Engineering a nanobody against a PepSY domain

The nanobody in this example covers the edge of a β-sheet on a PepSY domain-containing protein from Gammaproteobacteria, together with the loop leading into that edge and the end of a neighboring helix. This surface offers exposed backbone groups, several charged side chains and a patch of aromatic and aliphatic residues. All structures and binding outcomes described here come from computation, and none from experiment.

Target sequence: MRKLLLVALAMCSATAFAGPECTTADKSEWLDQAKFQEQLKEQGYEIKVFKVTDGNCYEIYGWNSDKKKVEIYFNPVTGAPVKEEIED

Starting nanobody: EVQLVESGGGLVQAGGSLRLFCAASGFTLRDAYVAWLRQAPGKRREWVAYISISGFRLYADSVRDRFTISRDNAKNTVSLQMNSLKPEDTAIYFCAANESGVITGVPEDSSYDHWGQGTQVTVSS

Computed backbone of the complex, before any changes:
Amino acid sequence: MRKLLLVALAMCSATAFAGPECTTADKSEWLDQAKFQEQLKEQGYEIKVFKVTDGNCYEIYGWNSDKKKVEIYFNPVTGAPVKEEIED
Amino acid sequence: EVQLVESGGGLVQAGGSLRLFCAASGFTLRDAYVAWLRQAPGKRREWVAYISISGFRLYADSVRDRFTISRDNAKNTVSLQMNSLKPEDTAIYFCAANESGVITGVPEDSSYDHWGQGTQVTVSS
């Protein structure tokens, strides 16, 4: 008799985080959050939500200067966008 | 075939202005991160200005308030307006683009998928 041993290792699927990785730099190197949000507003962005992600990004939901909805991940060290989604 | 072609370079006296253009074919700059970088004689290439897909602009400290990056989606071009030019702005200026949708380092050359051949800017004293 053949026994099928299903080793159901439920993979500990390392839960891949859903967003990008922006930096490995220590938070002491990161741009000040309030100053960074002011920089966005100076360029005509409106911020609905601001968060720090598990991938060490500043993430916003809001609108750009053209009033299009955006979701943007920023490198918190450089202030550069890493990934952007824009409603057409 | 993907191409980036820079234009608008030339010789200008200190205090003058130039406008550089970067034209793309084979892809849409609206959907790309676009940067200007420059390389002076004997120096490493350095990042100058950047515009994101959503229109967010970044500038190197050395050009802040003097240079302006803009995108014209109808013409599929990006431009760099350079005002108050100094002799130290003398360099070959390169246009570079990332259309993969994720960029990890704005100043890093490896962040860009497509490069132009460059345009010379010479600022005389």

Residues are numbered sequentially along each chain, without an antibody numbering scheme. Of the three binding loops, CDR2 initially lies against target Gln43, Tyr45, Pro81 and Glu84, CDR1 also reaches Glu84, and CDR3 meets target Ala80 and Val82. Each variant is made from, and compared with, the best design so far, called the working design.

Variant 1. If p.Tyr50Asn, p.Gly55Phe and p.Leu58Asp were made in CDR2, predicted binding would be severely compromised. In the working design, binder Tyr50 rests on target Pro81, binder Leu58 rests on target Ala80, and binder Gly55 grazes target Gln43 and Tyr45. The variant cannot be placed reliably on the target. Making two packing residues polar and crowding a glycine position are both plausible causes, and the starting design is retained.

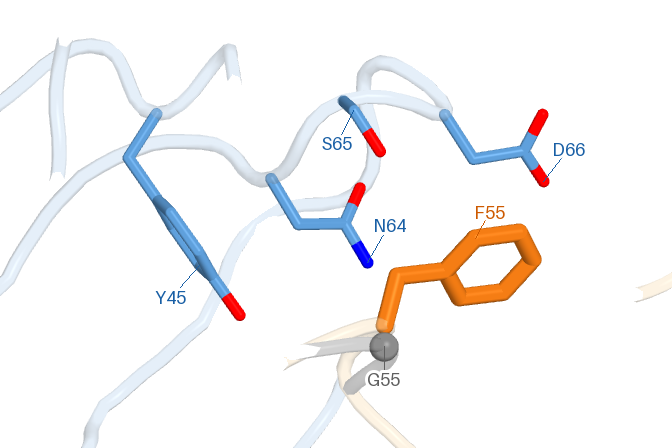
Binder p.Gly55Phe is shown with the old residue in gray, the new side chain in orange, and target Tyr45, Asn64, Ser65 and Asp66 in blue. Here and below, any dashes link polar atoms that lie close in one sampled model; a bond that most other predictions lack is treated as absent in the text.

Variant 2. Versus the working design, the CDR3 variant with p.Val102Asp and p.Pro107Phe is predicted to be the stronger binder. Binder Pro107 has no lasting contact, whereas Phe107 lies against target Thr78. Binder position 102 only brushes target Val82, before and after. The added aromatic packing is the more visible explanation, although neither substitution is tested alone. Both are carried forward.

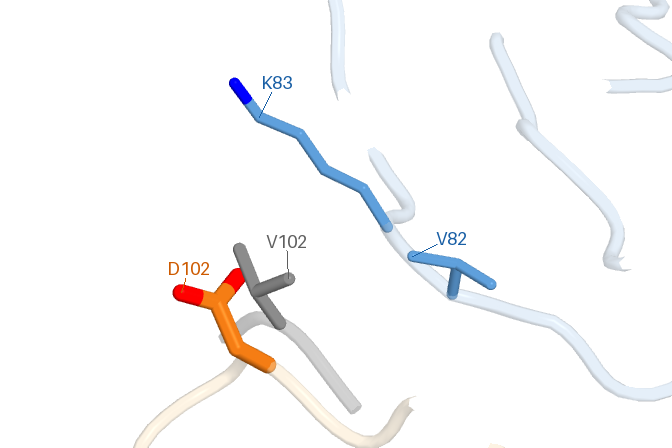
Binder p.Val102Asp is shown beside target Val82 and Lys83.

Variant 3. Should p.Val34Thr in CDR1 and p.Gly101Asn and p.Val106Pro in CDR3 be adopted, the target is expected to be held more tightly. Binder Asn101 extends the glycine's light contact with target Val82 and Lys83 to Glu84 and Glu85. Binder Pro106 sits on target Ala80 as the valine does, now joined by binder Phe107. Binder position 34 stays off the interface, and neighboring Tyr33 stops packing against target Glu84. Removing a glycine and adding a proline may stiffen CDR3 usefully. All three substitutions enter the working design.

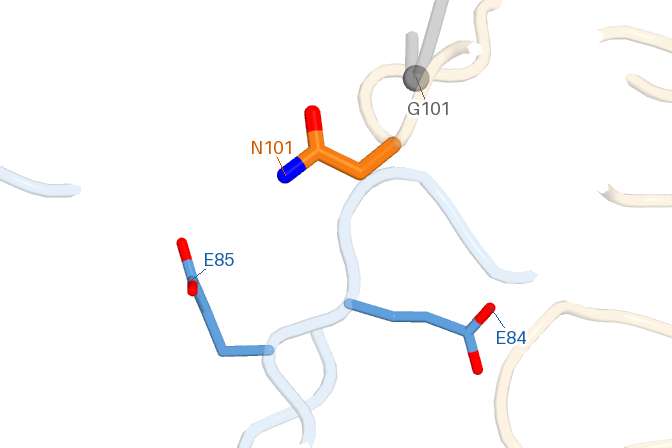
Binder p.Gly101Asn is shown beside target Glu84 and Glu85.

Variant 4. Per the model, binding after p.Ser52Asp and p.Arg57Asn in CDR2 moves sharply downward. Binder Ser52 normally hydrogen bonds to target Glu84, and binder Arg57 bonds to target Gln43 through both backbone and side chain. No dependable binding arrangement emerges for the variant. Aspartate would put a negative charge beside the glutamate, so repulsion is a reasonable inference, though losing the arginine may contribute. Neither substitution is kept.

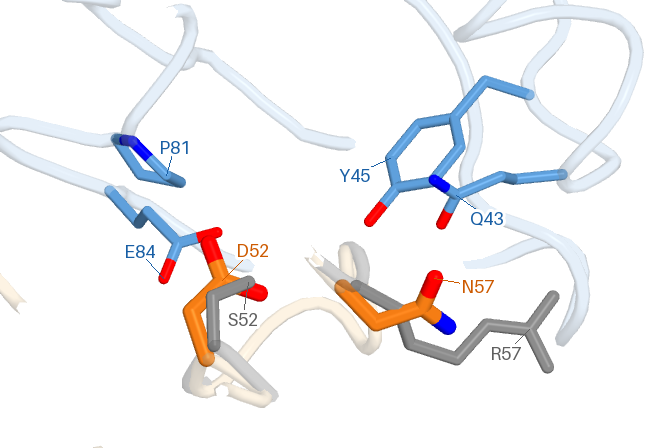
Binder p.Ser52Asp and p.Arg57Asn are laid onto the earlier design's pose, with target Gln43, Tyr45, Pro81 and Glu84.

Variant 5. Taken on its own, p.Ile103Trp in CDR3 appears to disfavor binding in the model. Binder Ile103 packs against target Pro81 and Val82 and forms a backbone-to-backbone hydrogen bond with Val82. Tryptophan still touches Val82 and bonds to the Pro81 backbone, but the pairing with Val82 disappears, as does the packing of binder Ser54 against target Tyr45. The large ring probably fits the strand edge less well than the compact, β-branched isoleucine, which stays.

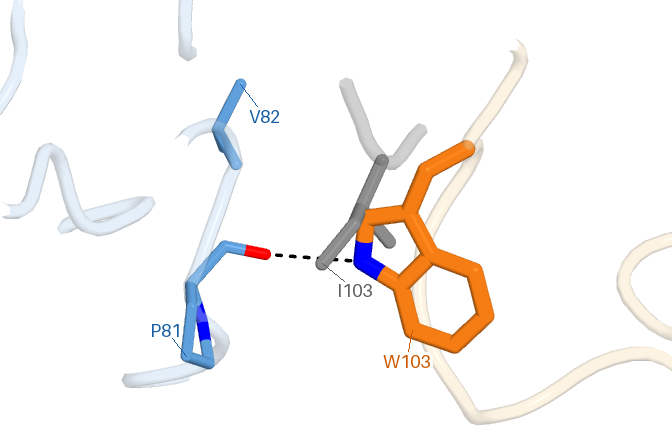
Binder p.Ile103Trp is shown with target Pro81 and Val82.

Variant 6. If p.Ser52Tyr and p.Ile53Trp were made in CDR2, computed binding would be greatly weakened. The original residues both hydrogen bond to target Glu84, and Ile53 also leans on target Ile86. In the variant the nanobody shifts, with its Tyr52 along the target loop from Thr78 to Pro81 and its Trp53 on Pro81. New contacts form elsewhere, but binder Ser54 loses its hydrogen bonds to target Tyr45. The two rings together seem too bulky for the original fit, and the pair is dropped.

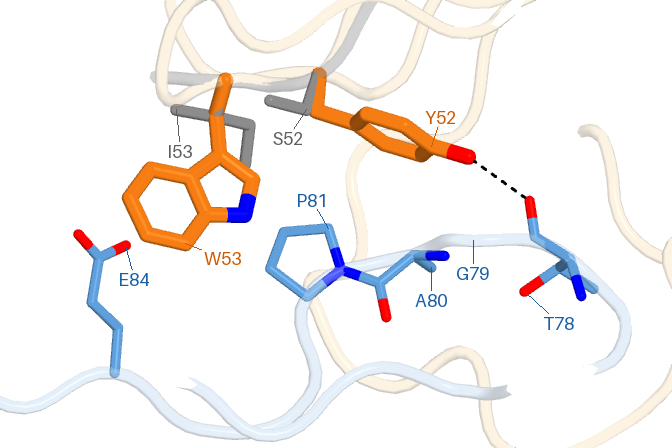
Binder p.Ser52Tyr and p.Ile53Trp are shown with the old binder laid onto the new pose, beside target Thr78, Gly79, Ala80, Pro81 and Glu84.

Variant 7. Versus the working design, the variant with p.Arg57Thr in CDR2 and p.Asn101Gly in CDR3 is predicted to be the weaker binder. Binder Thr57 reproduces the arginine's hydrogen bonding to target Gln43. Binder Gly101, however, grazes only target Val82, and packing is lost between binder Ile103 and target Val82 and between binder Phe107 and target Ala80. Because the losses cluster in CDR3, a loop loosened by glycine is a plausible cause. The working design is unchanged.

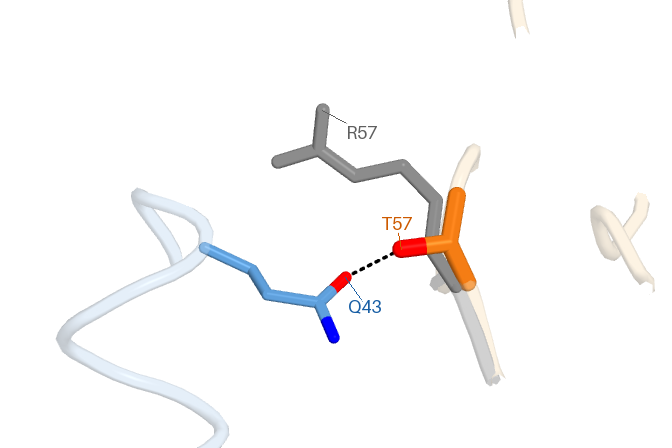
Binder p.Arg57Thr is shown with target Gln43.

Variant 8. Should p.Asp102Thr be adopted in CDR3, the target is expected to be held about as tightly. Binder Asp102 by now rests against target Lys83, while threonine only skims Val82 and Lys83. Neither that packing nor the negative charge seems to contribute much in this setting. With nothing gained, Asp102 remains.

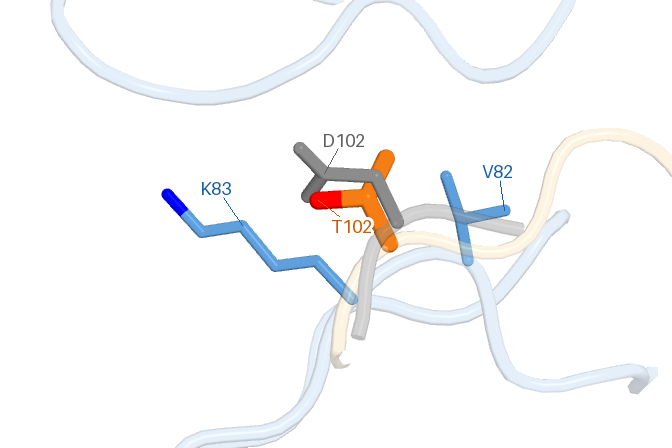
Binder p.Asp102Thr is shown with target Val82 and Lys83.

Variant 9. Per the model, binding after p.Ser54Leu in CDR2 falls steeply. Binder Ser54 hydrogen bonds through its backbone to target Tyr45, Asn64 and Glu84, bonds through its hydroxyl to Tyr45 and Glu84, and fits against Tyr45 and Ile86. With leucine, no convincing complex is found. This single substitution isolates the position, and the likely explanation is that leucine both removes the hydroxyl and overfills a tight polar site. Ser54 is retained.

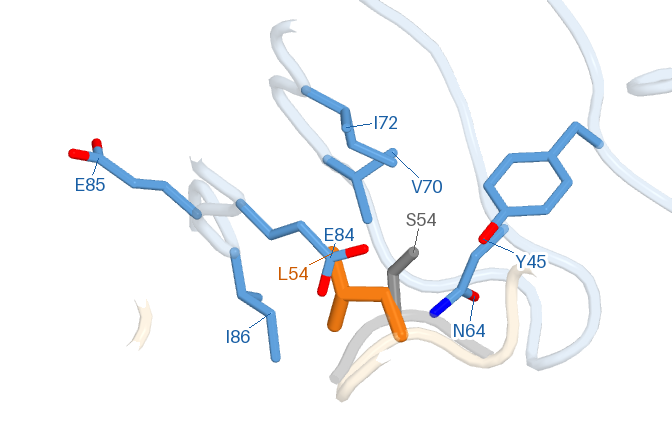
Binder p.Ser54Leu is shown among target Tyr45, Asn64, Val70, Ile72, Glu84 and Ile86.

Variant 10. Taken together, p.Ser54Trp and p.Arg57Thr in CDR2 appear to disfavor modelled binding strongly. The nanobody again has no reliable placement, so neither the serine's network around target Tyr45 and Glu84 nor the arginine's bonds to target Gln43 can be traced. Since binder Thr57 preserves its contacts in variant 7, suspicion falls on tryptophan, which is even larger than leucine. Both substitutions are set aside.

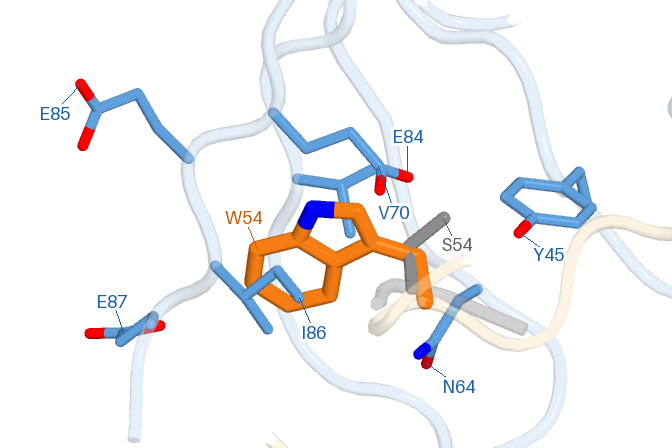
Binder p.Ser54Trp is laid onto the earlier design's pose, among target Tyr45, Asn64, Val70, Glu84 and Ile86.

Variant 11. If p.Phe56Tyr and p.Arg57Tyr in CDR2 and p.Ile103Leu in CDR3 were made, predicted binding would be compromised. Binder Tyr56 keeps the phenylalanine's contacts with target Leu40, Gln43, Tyr45, Phe74 and Pro81, but brings a hydroxyl into a largely nonpolar pocket. Binder Tyr57 keeps the backbone bond to target Gln43 and trades the side-chain bond for packing. Binder Leu103 retains only faint contact with target Pro81 and Val82 and loses the backbone pairing. Any of these could be costly, and none is adopted.

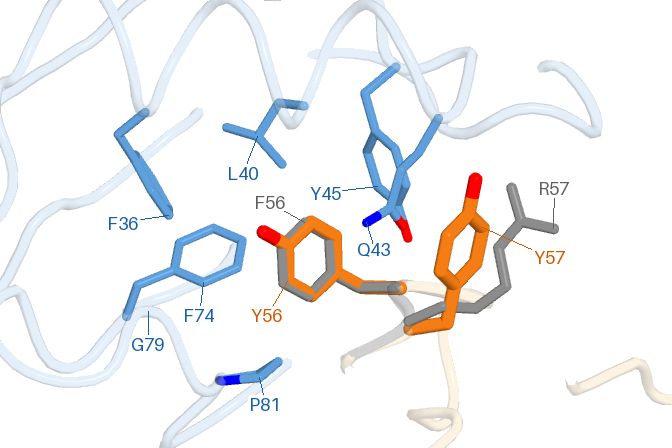
Binder p.Phe56Tyr and p.Arg57Tyr are shown with target Leu40, Gln43, Tyr45, Phe74 and Pro81.

Variant 12. Versus the working design, the p.Tyr50Phe variant in CDR2 is predicted to be the stronger binder. Either ring packs against target Pro81, so the tyrosine hydroxyl appears unnecessary, and removing it may lower the cost of excluding water. A salt bridge also appears between binder Asp102 and target Lys83, although the contacts do not show how that follows. Phe50 joins the working design.

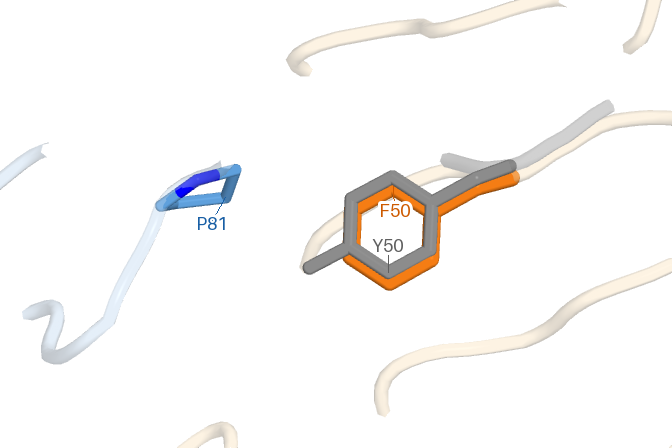
Binder p.Tyr50Phe is shown with target Pro81.

Variant 13. Should p.Arg57Pro in CDR2 and p.Asn101Gly in CDR3 be adopted, the target is expected to be held far more weakly. Proline has no amide hydrogen, and binder Pro57 touches target Gln43 without the arginine's backbone bond. Binder Asn101, which in the current working design hydrogen bonds to the backbone of target Glu84, gives way to a glycine that merely brushes target Val82 and Lys83. The salt bridge to Lys83 also goes, though another forms between binder Arg30 and target Asp88. Disturbing both loops may explain the large loss, and neither substitution is kept.

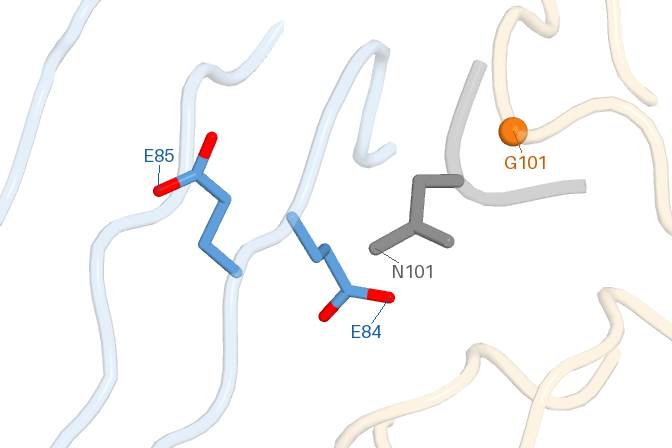
Binder p.Asn101Gly is shown with target Glu84 and Glu85.

Variant 14. Per the model, binding after p.Leu58Asp in CDR2 and p.Ile103Leu in CDR3 moves downward. Binder Asp58 gives up the leucine's contact with target Ala80, a poor partner for a carboxylate. Binder Leu103 keeps the backbone bond to target Val82 this time, but loses the packing against Pro81 and Val82. Binder Asn101 also loses its backbone pairing, and Asp102 its salt bridge. Reduced nonpolar contact is a likely cause, and Leu58 and Ile103 stay.

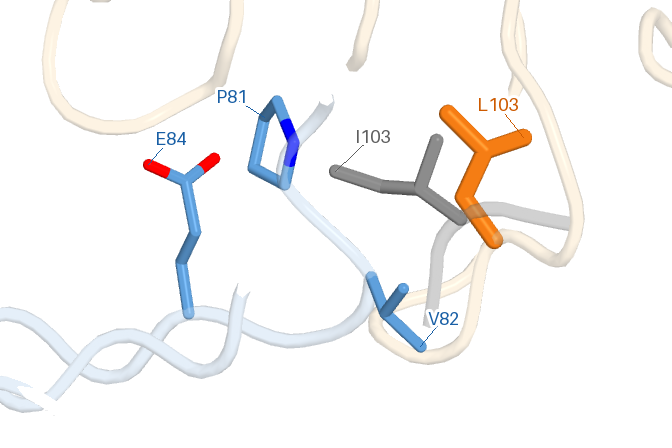
Binder p.Ile103Leu is shown with target Pro81, Val82 and Glu84.

Variant 15. Taken together, p.Ile53Leu in CDR2 and p.Asn101Leu in CDR3 appear roughly neutral for predicted binding. Binder Leu53 keeps the backbone bond to target Glu84 and packs there instead of on Ile86. Binder Leu101 loses the asparagine's bonds to target Glu84, and the salt bridge to target Lys83 disappears, while binder Tyr33 gains a bond to Glu84. The lost interactions therefore seem dispensable or replaceable. The working design stands.

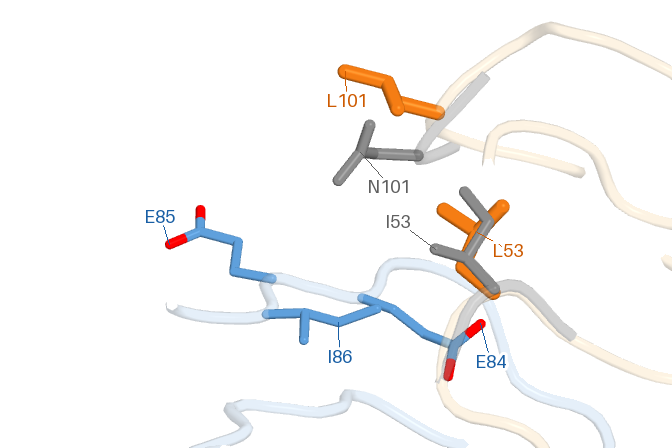
Binder p.Asn101Leu and p.Ile53Leu are shown with target Glu84, Glu85 and Ile86.

Variant 16. If p.Arg57Thr in CDR2 and p.Asn101Arg in CDR3 were made, computed binding would be essentially untouched. Binder Thr57 keeps the backbone bond to target Gln43 and adds a side-chain bond. Binder Arg101 preserves the backbone pairing with target Glu84 and exchanges the asparagine's side-chain bond for a salt bridge to target Glu85. This tolerance of threonine supports the inference that glycine is the liability in variant 7. Neither substitution is carried forward.

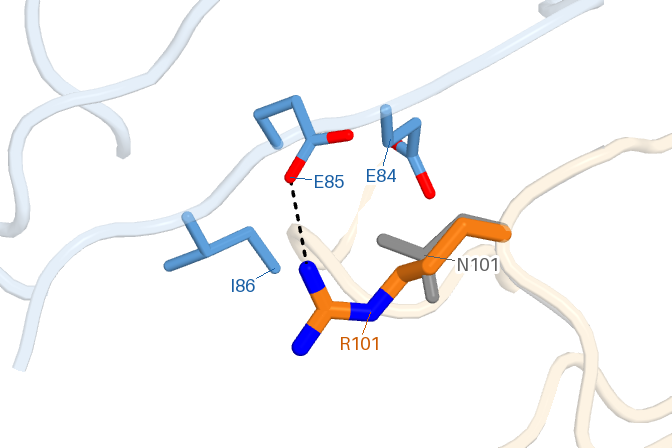
Binder p.Asn101Arg is shown with target Glu84, Glu85 and Ile86.

Variant 17. Versus the working design, the variant with p.Gly55Val and p.Leu58Thr in CDR2 and p.Asp102Gln in CDR3 is predicted to be much the weaker binder. Binder Val55 extends the glycine's light contacts to target Asn64, Ser65 and Asp66, and binder Thr58 loses touch with target Ala80. Binder Gln102 packs against target Val82 and Lys83 in place of the salt bridge. Since variant 15 loses that bridge without net cost, strain at the former glycine or lost packing at position 58 seems the likelier cause. All three are discarded.

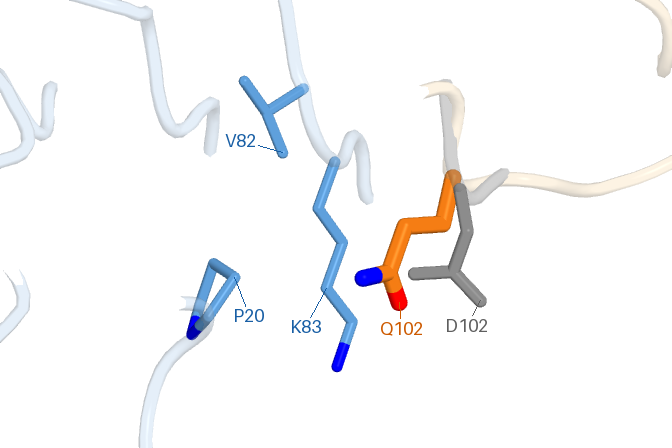
Binder p.Asp102Gln is shown with target Pro20, Val82 and Lys83.

The best design overall is variant 12, which carries p.Val34Thr, p.Tyr50Phe, p.Gly101Asn, p.Val102Asp, p.Val106Pro and p.Pro107Phe. It is predicted to bind far better than the starting nanobody, and its interface is modelled with confidence.

Final sequence: EVQLVESGGGLVQAGGSLRLFCAASGFTLRDAYTAWLRQAPGKRREWVAFISISGFRLYADSVRDRFTISRDNAKNTVSLQMNSLKPEDTAIYFCAANESNDITGPFEDSSYDHWGQGTQVTVSS

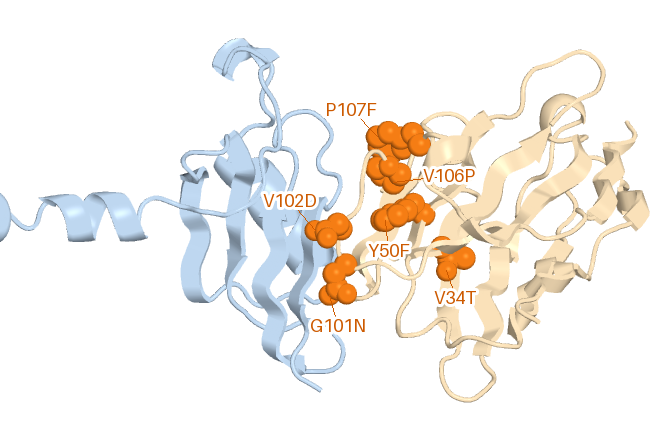
The whole final complex is shown with the target in pale blue, the binder in pale orange and the side chains that differ from the start as orange spheres.

Against this target, the predictions favor a compact CDR2 that hydrogen bonds to target Tyr45, Asn64 and Glu84. On the binder, this means small hydroxyl side chains at positions 52 and 54, an aliphatic residue at 53 and probably glycine at 55, with the most direct evidence for Ser54. Binder position 57 can be arginine or threonine, both of which keep the backbone bond to target Gln43.

Around this polar center, the predictions favor nonpolar packing. Binder Phe50 covers target Pro81, binder Phe56 fills the pocket beside the helix, and binder Leu58, Pro106 and Phe107 cover the target loop around Ala80. Binder Ile103 combines packing with backbone pairing to target Val82, which neither leucine nor tryptophan reproduces. Binder positions 101 and 102 are more permissive, accepting asparagine, leucine or arginine at the first and aspartate or threonine at the second in the combinations tried.

The predictions disfavor bulky residues at binder position 54 and tryptophan at 103. On the less direct evidence of combined substitutions, they also advise against bulk or negative charge at 52, tryptophan at 53, larger residues at 55, proline at 57, polar residues at 58 and glycine at 101.